Q: A lone tryptophan sits on a strand in this site, among aliphatic and charged side chains. The target is a DUF2845 domain-containing protein from Aeromonadaceae, and the binder is a 93-residue minibinder.

Target: MFHRIFILLFWLWAWSAQADSMRCNNHLIIDGDPIALLVLHCGEPLVREPAYRYLRNRYGHWHQYPDGERWTYHFGRYQFMQIVTIRDGVITRIENGPRG

Starting binder: MSEAERLVDRAYRKYSENGSPEAREKFFNFIKIVIKQLGSPERRRKYLRILRAAREGGGEFSFEMGRRILRKILREASEEDIRIFRILVRLYV

Here is the predicted structure of the unmutated complex.
């Protein structure tokens, strides 16, 4: 009884600790993957755009700095779009966008 | 001429056509992206070191140096690496 409950809790805990992900053609794409895996399994994105970050400079003013790329994937009418942030050819974040 | 060599020459011509410092930086970054896609961690470390060295020592990174680095990478490339490179050329060049 106890170790069966522990196994279930462990699996739930591991699931909740998993990083951002998306699935394309039975392949799981996660943070840290090279964009080659993204393109190979998911194809070309619908939209490619520059990504930026906003940081305070040493004078306290907000400035916009280049921070890689943002790729948007659309997989179907009833699925959330996937927004993939990429820096130096490596995936740094995957998040849901609007439903397409 | 192999497909890999044609693709390297295409990237070289595109980035070098106006010769600006911005184009040089973009070519450098493109080569970094190519290296980051290699499956072997040893090859990734090797070529990242070579790419960084091409900029150090007071000299500026040149388009011809970048061309030579890409040729070296692709000379030892697998068919999968060449397929990935074709995709990267399409996306960034």
């Amino acid at each position: 009884m106890f170790h069966r409950i522990f196994i279930l809790l462990f699996w739930l805990w591991a699931w909740s600790a998993q990083a951002d992900s998306m699935r394309c053609n039975n392949h799981l794409i996660i943070d840290g993957d090279p964009i080659a895996l993204l393109v190979l399994h998911c194809g070309e994105p619908l939209v490619r755009e520059p990504a930026y970050r906003y940081l305070r400079n040493r004078y306290g003013h907000w400035h916009q700095y280049p921070d890689g790329e943002r790729w948007t994937y659309h997989f179907g009418r009833y699925q959330f779009m996937q927004i993939v942030t990429i820096r130096d050819g490596v995936i740094t974040r995957i998040e849901n966008g609007p439903r397409g | 001429m192999s497909e890999a060599e044609r693709l390297v020459d295409r990237a070289y011509r595109k980035y070098s056509e106006n010769g600006s410092p911005e184009a040089r930086e973009k070519f450098f970054n493109f080569i970094k992206i190519v290296i980051k896609q290699l499956g072997s961690p040893e090859r990734r470390r090797k070529y990242l070191r070579i790419l960084r060295a091409a900029r150090e020592g007071g000299g500026e990174f040149s388009f011809e140096m970048g061309r030579r680095i890409l040729r070296k990478i692709l000379r030892e490339a697998s068919e999968e690496d060449i397929r990935i490179f074709r995709i990267l050329v399409r996306l960034y060049v």

How do they meet?

A: Binder helix 2 lies against the target's loop around Asp88, while helix 5 covers a hydrophobic target helix and reaches that tryptophan, Trp71. All structures and binding outcomes here are computed, not measured.

Q: Should asparagine in place of the binder's Gln37 go into affinity maturation?

A: Yes; it is predicted to boost binding, and this design becomes the parent sequence. The shorter amide on helix 2 keeps hydrogen bonds to the target backbone at Ala36 and Gly89, loses one to Ile35 and gains contact with Pro34, which may make a snugger fit.

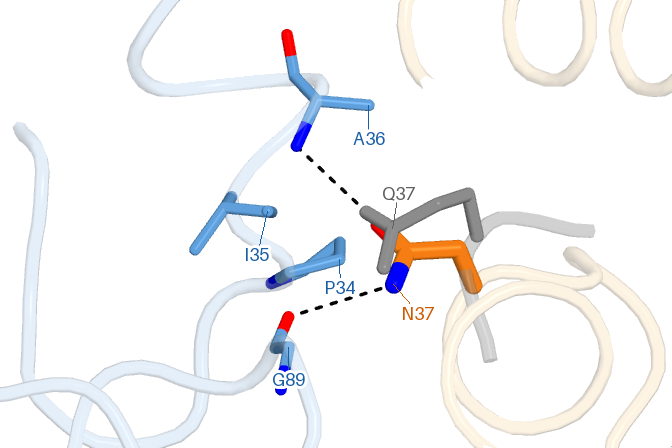
Asparagine (orange) in place of Gln37 (gray), with target Pro34, Ile35, Ala36 and Gly89 in blue. Here and below, any dashes link polar atoms that lie close in one sampled model; only those that persist from model to model count as bonds in the text.

Q: Rank tryptophan in place of Arg83 against the parent sequence: which binds more strongly?

A: The parent, by a wide predicted margin. Both side chains rest against target Leu40 from helix 5, so the contacts don't explain the loss.

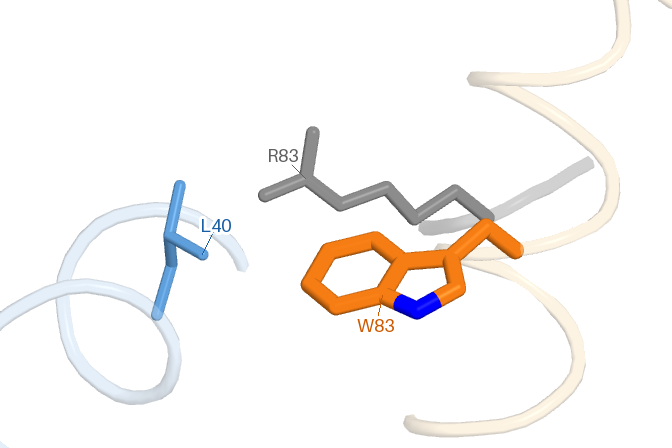
Tryptophan in place of Arg83, beside target Leu40.

Q: Is tyrosine in place of Asn37 worth pursuing?

A: No, predicted binding is far worse, and no reliable complex emerges. The ring probably cannot fit where the small amide bonds to the target backbone.

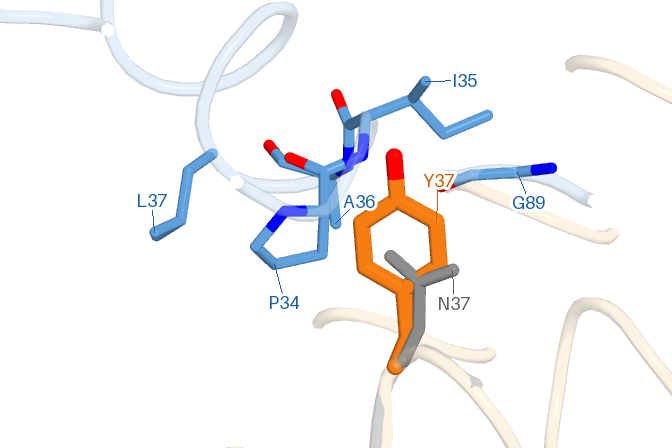
Tyrosine in place of Asn37, laid onto the parent's pose near target Pro34, Ala36 and Gly89.

Q: Should leucine in place of Lys32, with isoleucine in place of Leu91, go forward?

A: No; the pair is predicted to undermine binding badly. Leu32 on helix 2 still touches target Asp88 but loses the salt bridge. Ile91 on helix 5 trades packing against target Arg48 for Val39, and binder Asn37 leaves target Pro34. This design alone cannot apportion the blame.

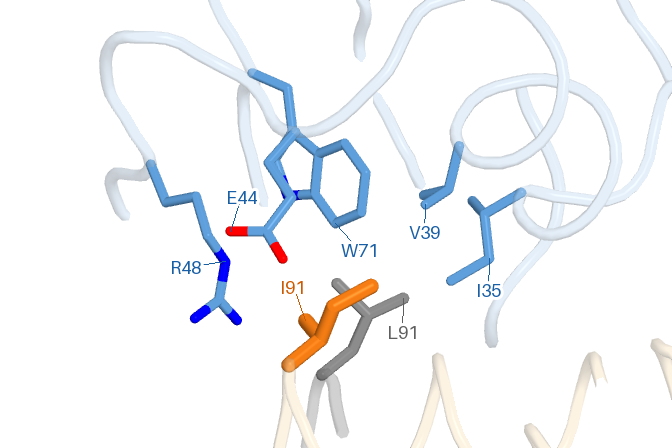
Isoleucine in place of Leu91, among target Val39, Arg48 and Trp71.

Q: Which binds more strongly, the parent sequence or a design with glutamate in place of Lys32?

A: The parent is predicted to be far stronger. The variant has no dependable placement, plausibly because an acid now faces target Asp88, turning attraction into repulsion.

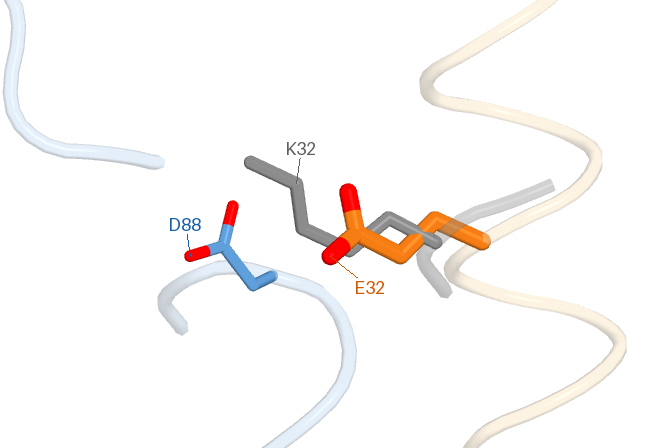
Glutamate in place of Lys32, with target Asp88.

Q: Is arginine in place of Lys32, plus leucine in place of Lys36, worth pursuing?

A: No, modelled binding is much worse. Arginine preserves the salt bridge to target Asp88, while position 36, a helical turn along, shifts from target Val90 to Asp88. A greasy side chain against that carboxylate may be costly, though neither substitution is isolated.

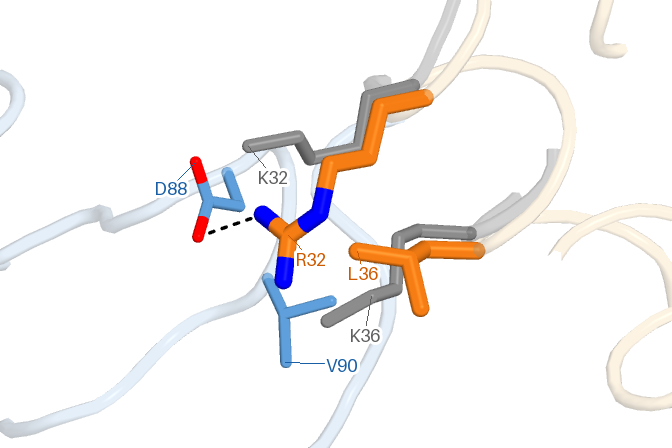
Arginine in place of Lys32 and leucine in place of Lys36, with target Asp88 and Val90.

Q: Should methionine in place of Asn37 go into affinity maturation?

A: No; it is expected to weaken binding severely, with no convincing docked arrangement. Methionine is flexible but lacks an amide, suggesting that hydrogen bonding matters here alongside size.

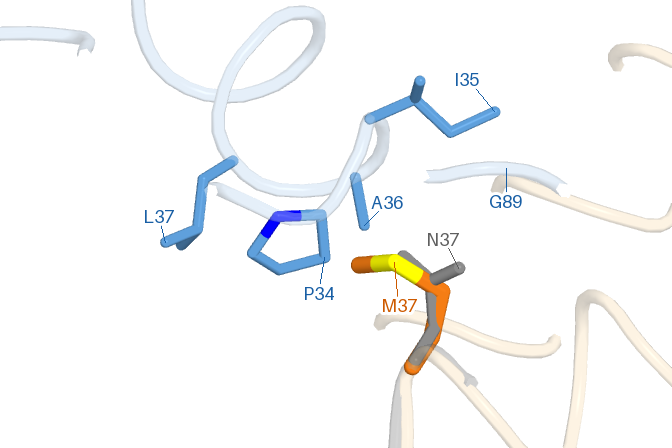
Methionine in place of Asn37, laid onto the parent's pose near target Pro34, Ala36 and Gly89.

Q: How does tyrosine in place of Arg83, with arginine in place of Tyr92, rank against the parent sequence?

A: Far below it in predicted binding, and the binder's position is uncertain. The parent's Tyr92, on helix 5, lies against target Ile35 and hydrogen-bonds to Glu69. Losing that ring could hurt, as could adding one beside target Leu40.

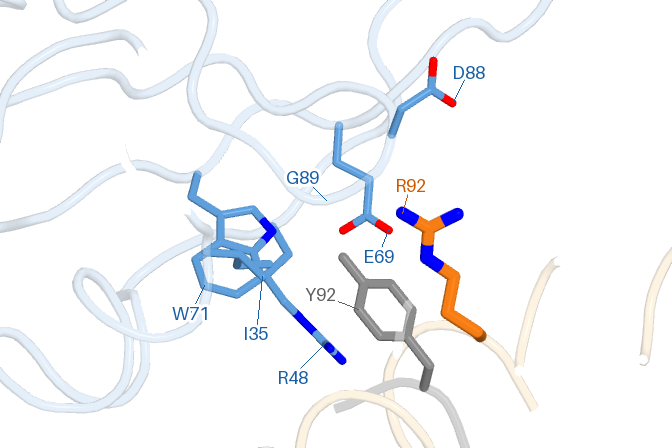
Arginine in place of Tyr92, with target Ile35, Arg48, Glu69 and Trp71.

Q: Is isoleucine in place of Leu91 worth pursuing alone?

A: No, it is predicted to bind worse. Contact with target Trp71 and the backbone hydrogen bond to Arg48 survive, but packing against Arg48 goes, perhaps because isoleucine branches closer to the backbone. The drop is smaller than with Leu32 included, implying that substitution does its own harm.

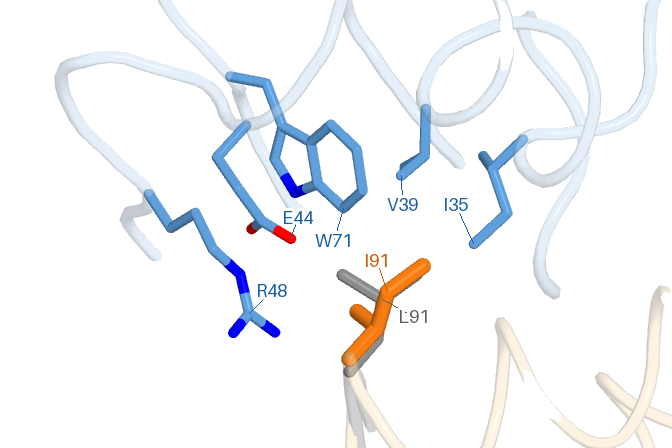
Isoleucine in place of Leu91, near target Glu44, Arg48 and Trp71.

Q: Should arginine in place of Leu91 go forward?

A: No; computed binding falls steeply, leaving no trustworthy complex. Leucine nestles against target Trp71 and Arg48, where another positive charge would probably be repelled.

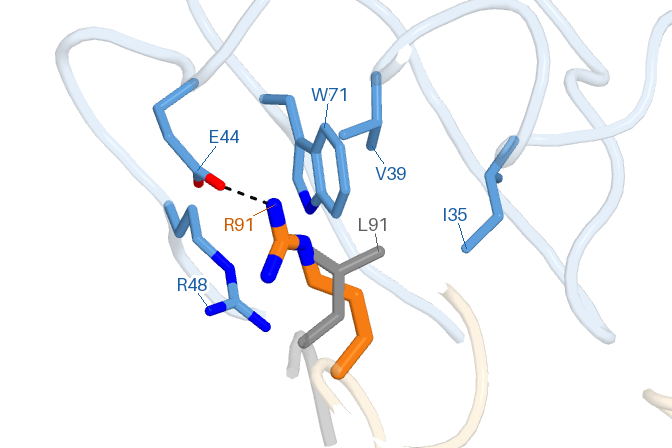
Arginine in place of Leu91, with target Glu44, Arg48 and Trp71.

Q: Rank histidine in place of Leu91 against the parent sequence.

A: The parent is far stronger in the predictions, and the variant finds no clear seat. A flat, polar ring seems a poor replacement for leucine's hydrophobic packing.

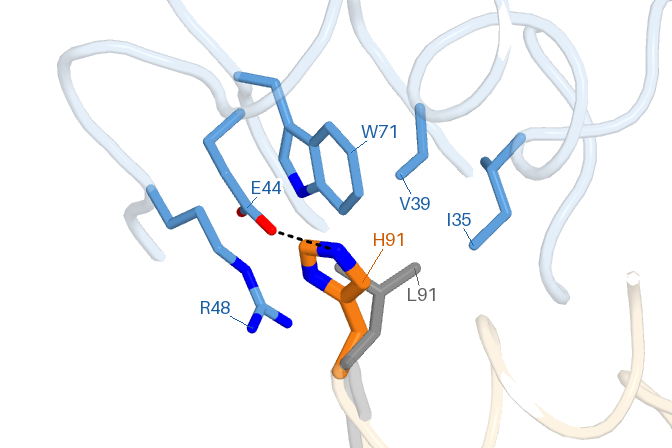
Histidine in place of Leu91, with target Val39, Arg48 and Trp71.

Q: Is aspartate in place of Lys32 worth pursuing?

A: No, it is expected to bind far worse, with its placement unresolved. Like glutamate, it removes the positive partner of target Asp88 and probably repels it.

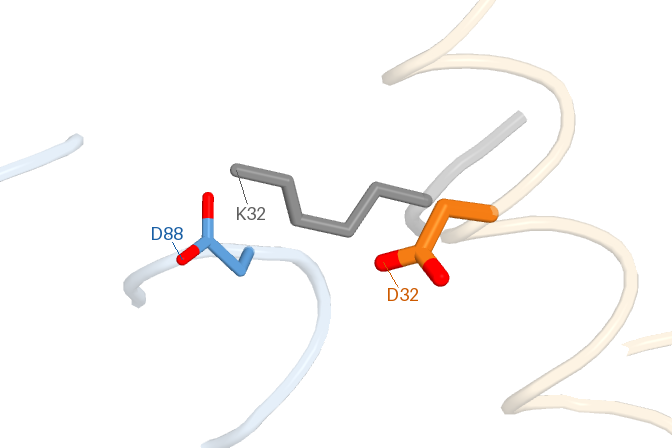
Aspartate in place of Lys32, with target Asp88.

Q: Should methionine in place of Arg83 and alanine in place of Ile87 go into affinity maturation?

A: No; together they sharply reduce predicted binding and give no reliable arrangement. Alanine may be too short to cover target Val39 as Ile87 does from helix 5, but methionine's share is unknown.

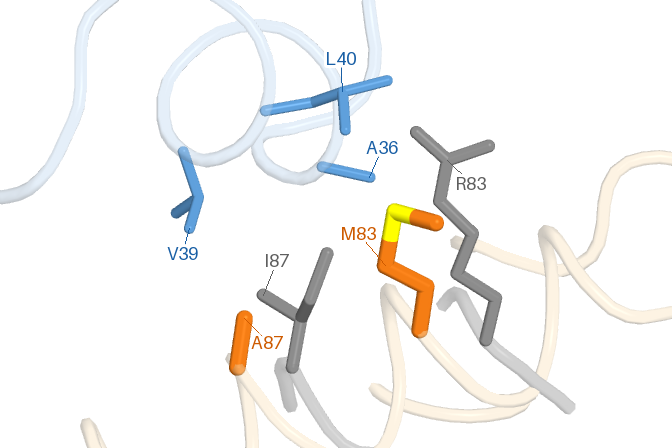
Methionine in place of Arg83 and alanine in place of Ile87, with target Ala36, Val39 and Leu40.

Q: How does tyrosine in place of Ile33, with lysine in place of Arg90, rank against the parent sequence?

A: The parent is predicted to bind much more strongly; the variant cannot be placed with confidence. Tyrosine might crowd target Asp88 and Gly89, which Ile33 meets from helix 2. On helix 5, lysine keeps the charge but might not reproduce arginine's salt bridge to target Glu44.

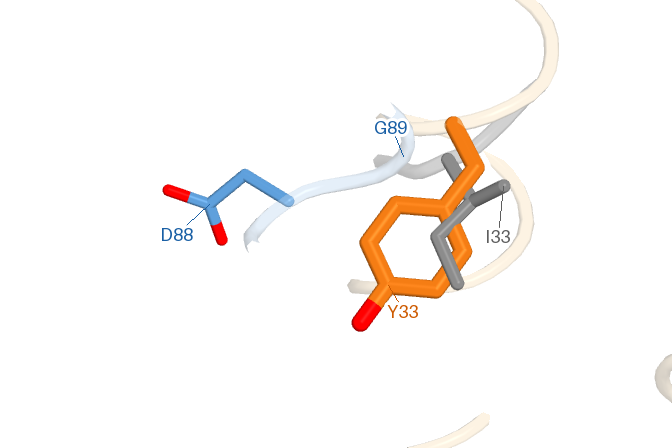
Tyrosine in place of Ile33, with target Asp88 and Gly89.

Q: Is tyrosine in place of Lys14 worth pursuing?

A: Yes, it is predicted to bind better, and it joins the parent sequence. Neither residue at this helix 1 position holds a steady contact with the target. Binder Lys36 gains packing and a salt bridge with target Asp88, so the benefit may be indirect.

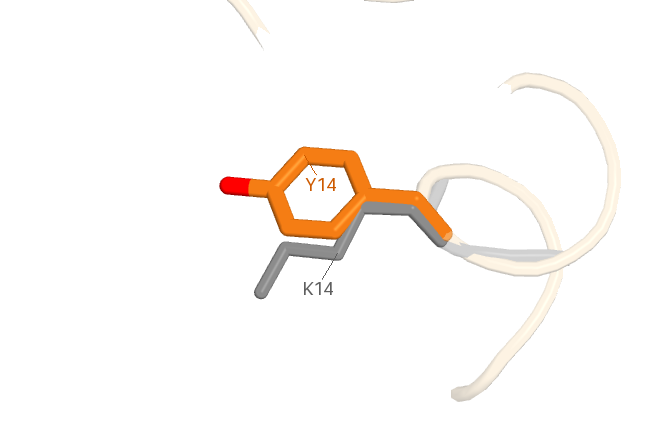
Tyrosine in place of Lys14, with no target residue close enough to show.

Q: Should leucine in place of Arg83 and tyrosine in place of Ile84 go forward?

A: Yes; they improve modelled binding, and both enter the parent sequence. Leu83 settles against target Leu40, which arginine by now only grazes, and Tyr84 reaches target Leu37 as well as Ala36. Binder Ile87 and Leu88 gain contacts with target Leu40 and Ala36, respectively. Broader hydrophobic coverage is the likely reason, with credit going to the pair.

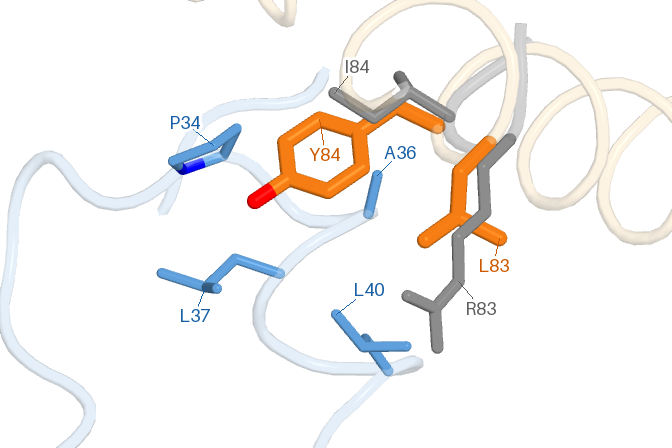
Leucine in place of Arg83 and tyrosine in place of Ile84, with target Ala36, Leu37 and Leu40.

Q: Rank isoleucine in place of Tyr84, with phenylalanine in place of Tyr92, against the parent sequence.

A: The parent leads by far in predicted binding. Ile84 gives up target Leu37, while Phe92, lacking the hydroxyl, keeps target Ile35 but loses its packing and hydrogen bond with Glu69. Binder Leu83 also leaves target Leu40, and Ile87 and Leu88 leave target Ala36. Either substitution could be responsible.

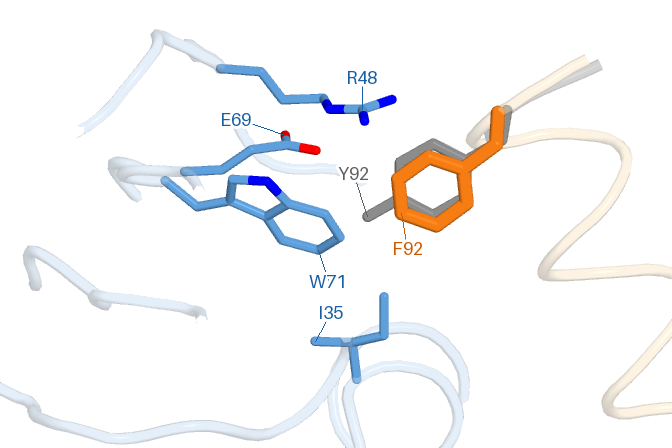
Phenylalanine in place of Tyr92, with target Ile35 and Glu69.

Q: Is glycine in place of Lys36, with aspartate in place of Asn37, worth pursuing?

A: No, computed binding is far worse. Neither new residue keeps a steady target contact, and the binder shifts, pulling its Ile33, Leu83 and Leu91 off target Asp88, Leu40 and Arg48, respectively. Glycine may loosen helix 2, and aspartate lacks the amide that can donate hydrogen bonds to backbone carbonyls.

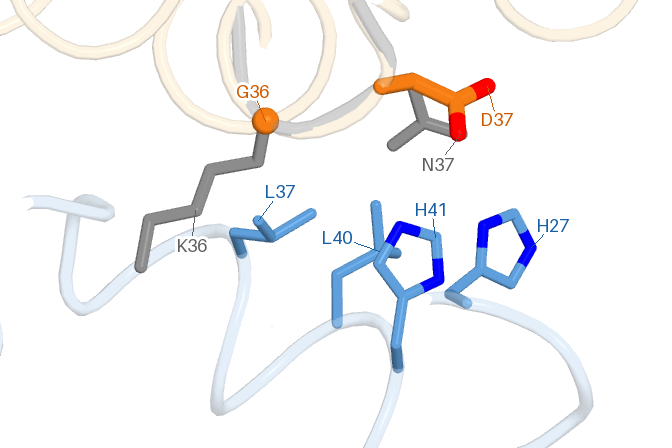
Glycine in place of Lys36 and aspartate in place of Asn37, with the parent laid onto the new pose near target His27, Leu37, Leu40 and His41.

Q: Which design is best overall?

A: The one carrying Tyr14, Asn37, Leu83 and Tyr84. It is predicted to bind far better than the start, with a confidently modelled interface.

Its sequence: MSEAERLVDRAYRYYSENGSPEAREKFFNFIKIVIKNLGSPERRRKYLRILRAAREGGGEFSFEMGRRILRKILREASEEDILYFRILVRLYV

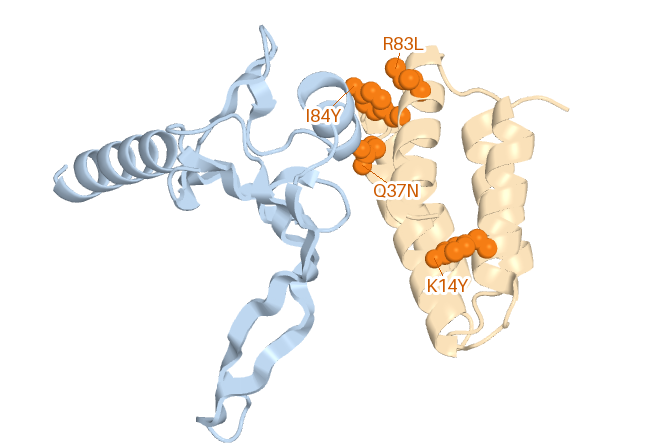
The final complex, with the target pale blue, the binder pale orange and side chains that differ from the start as orange spheres.

Q: What does this target want from a binder?

A: On helix 2, the predictions favor lysine at 32 opposite target Asp88 and a small amide at 37 to bond with the target backbone, with Ile33 and Lys36 packed alongside.

On helix 5, they favor broad hydrophobic coverage of the target helix from Ile35 to Leu40, supplied by binder Leu83, Tyr84, Ile87 and Leu88. Leucine at 91 fits against target Arg48 and Trp71, while Arg90 pairs with target Glu44 and the Tyr92 hydroxyl with target Glu69. Away from the interface, tyrosine is favored at 14.

They disfavor acids at 32, large side chains without an amide at 37, tryptophan at 83, and isoleucine, histidine or arginine at 91. Preferences at 33, 36, 84, 87, 90 and 92 are less certain, because those positions change only in pairs, and Leu88 is never varied.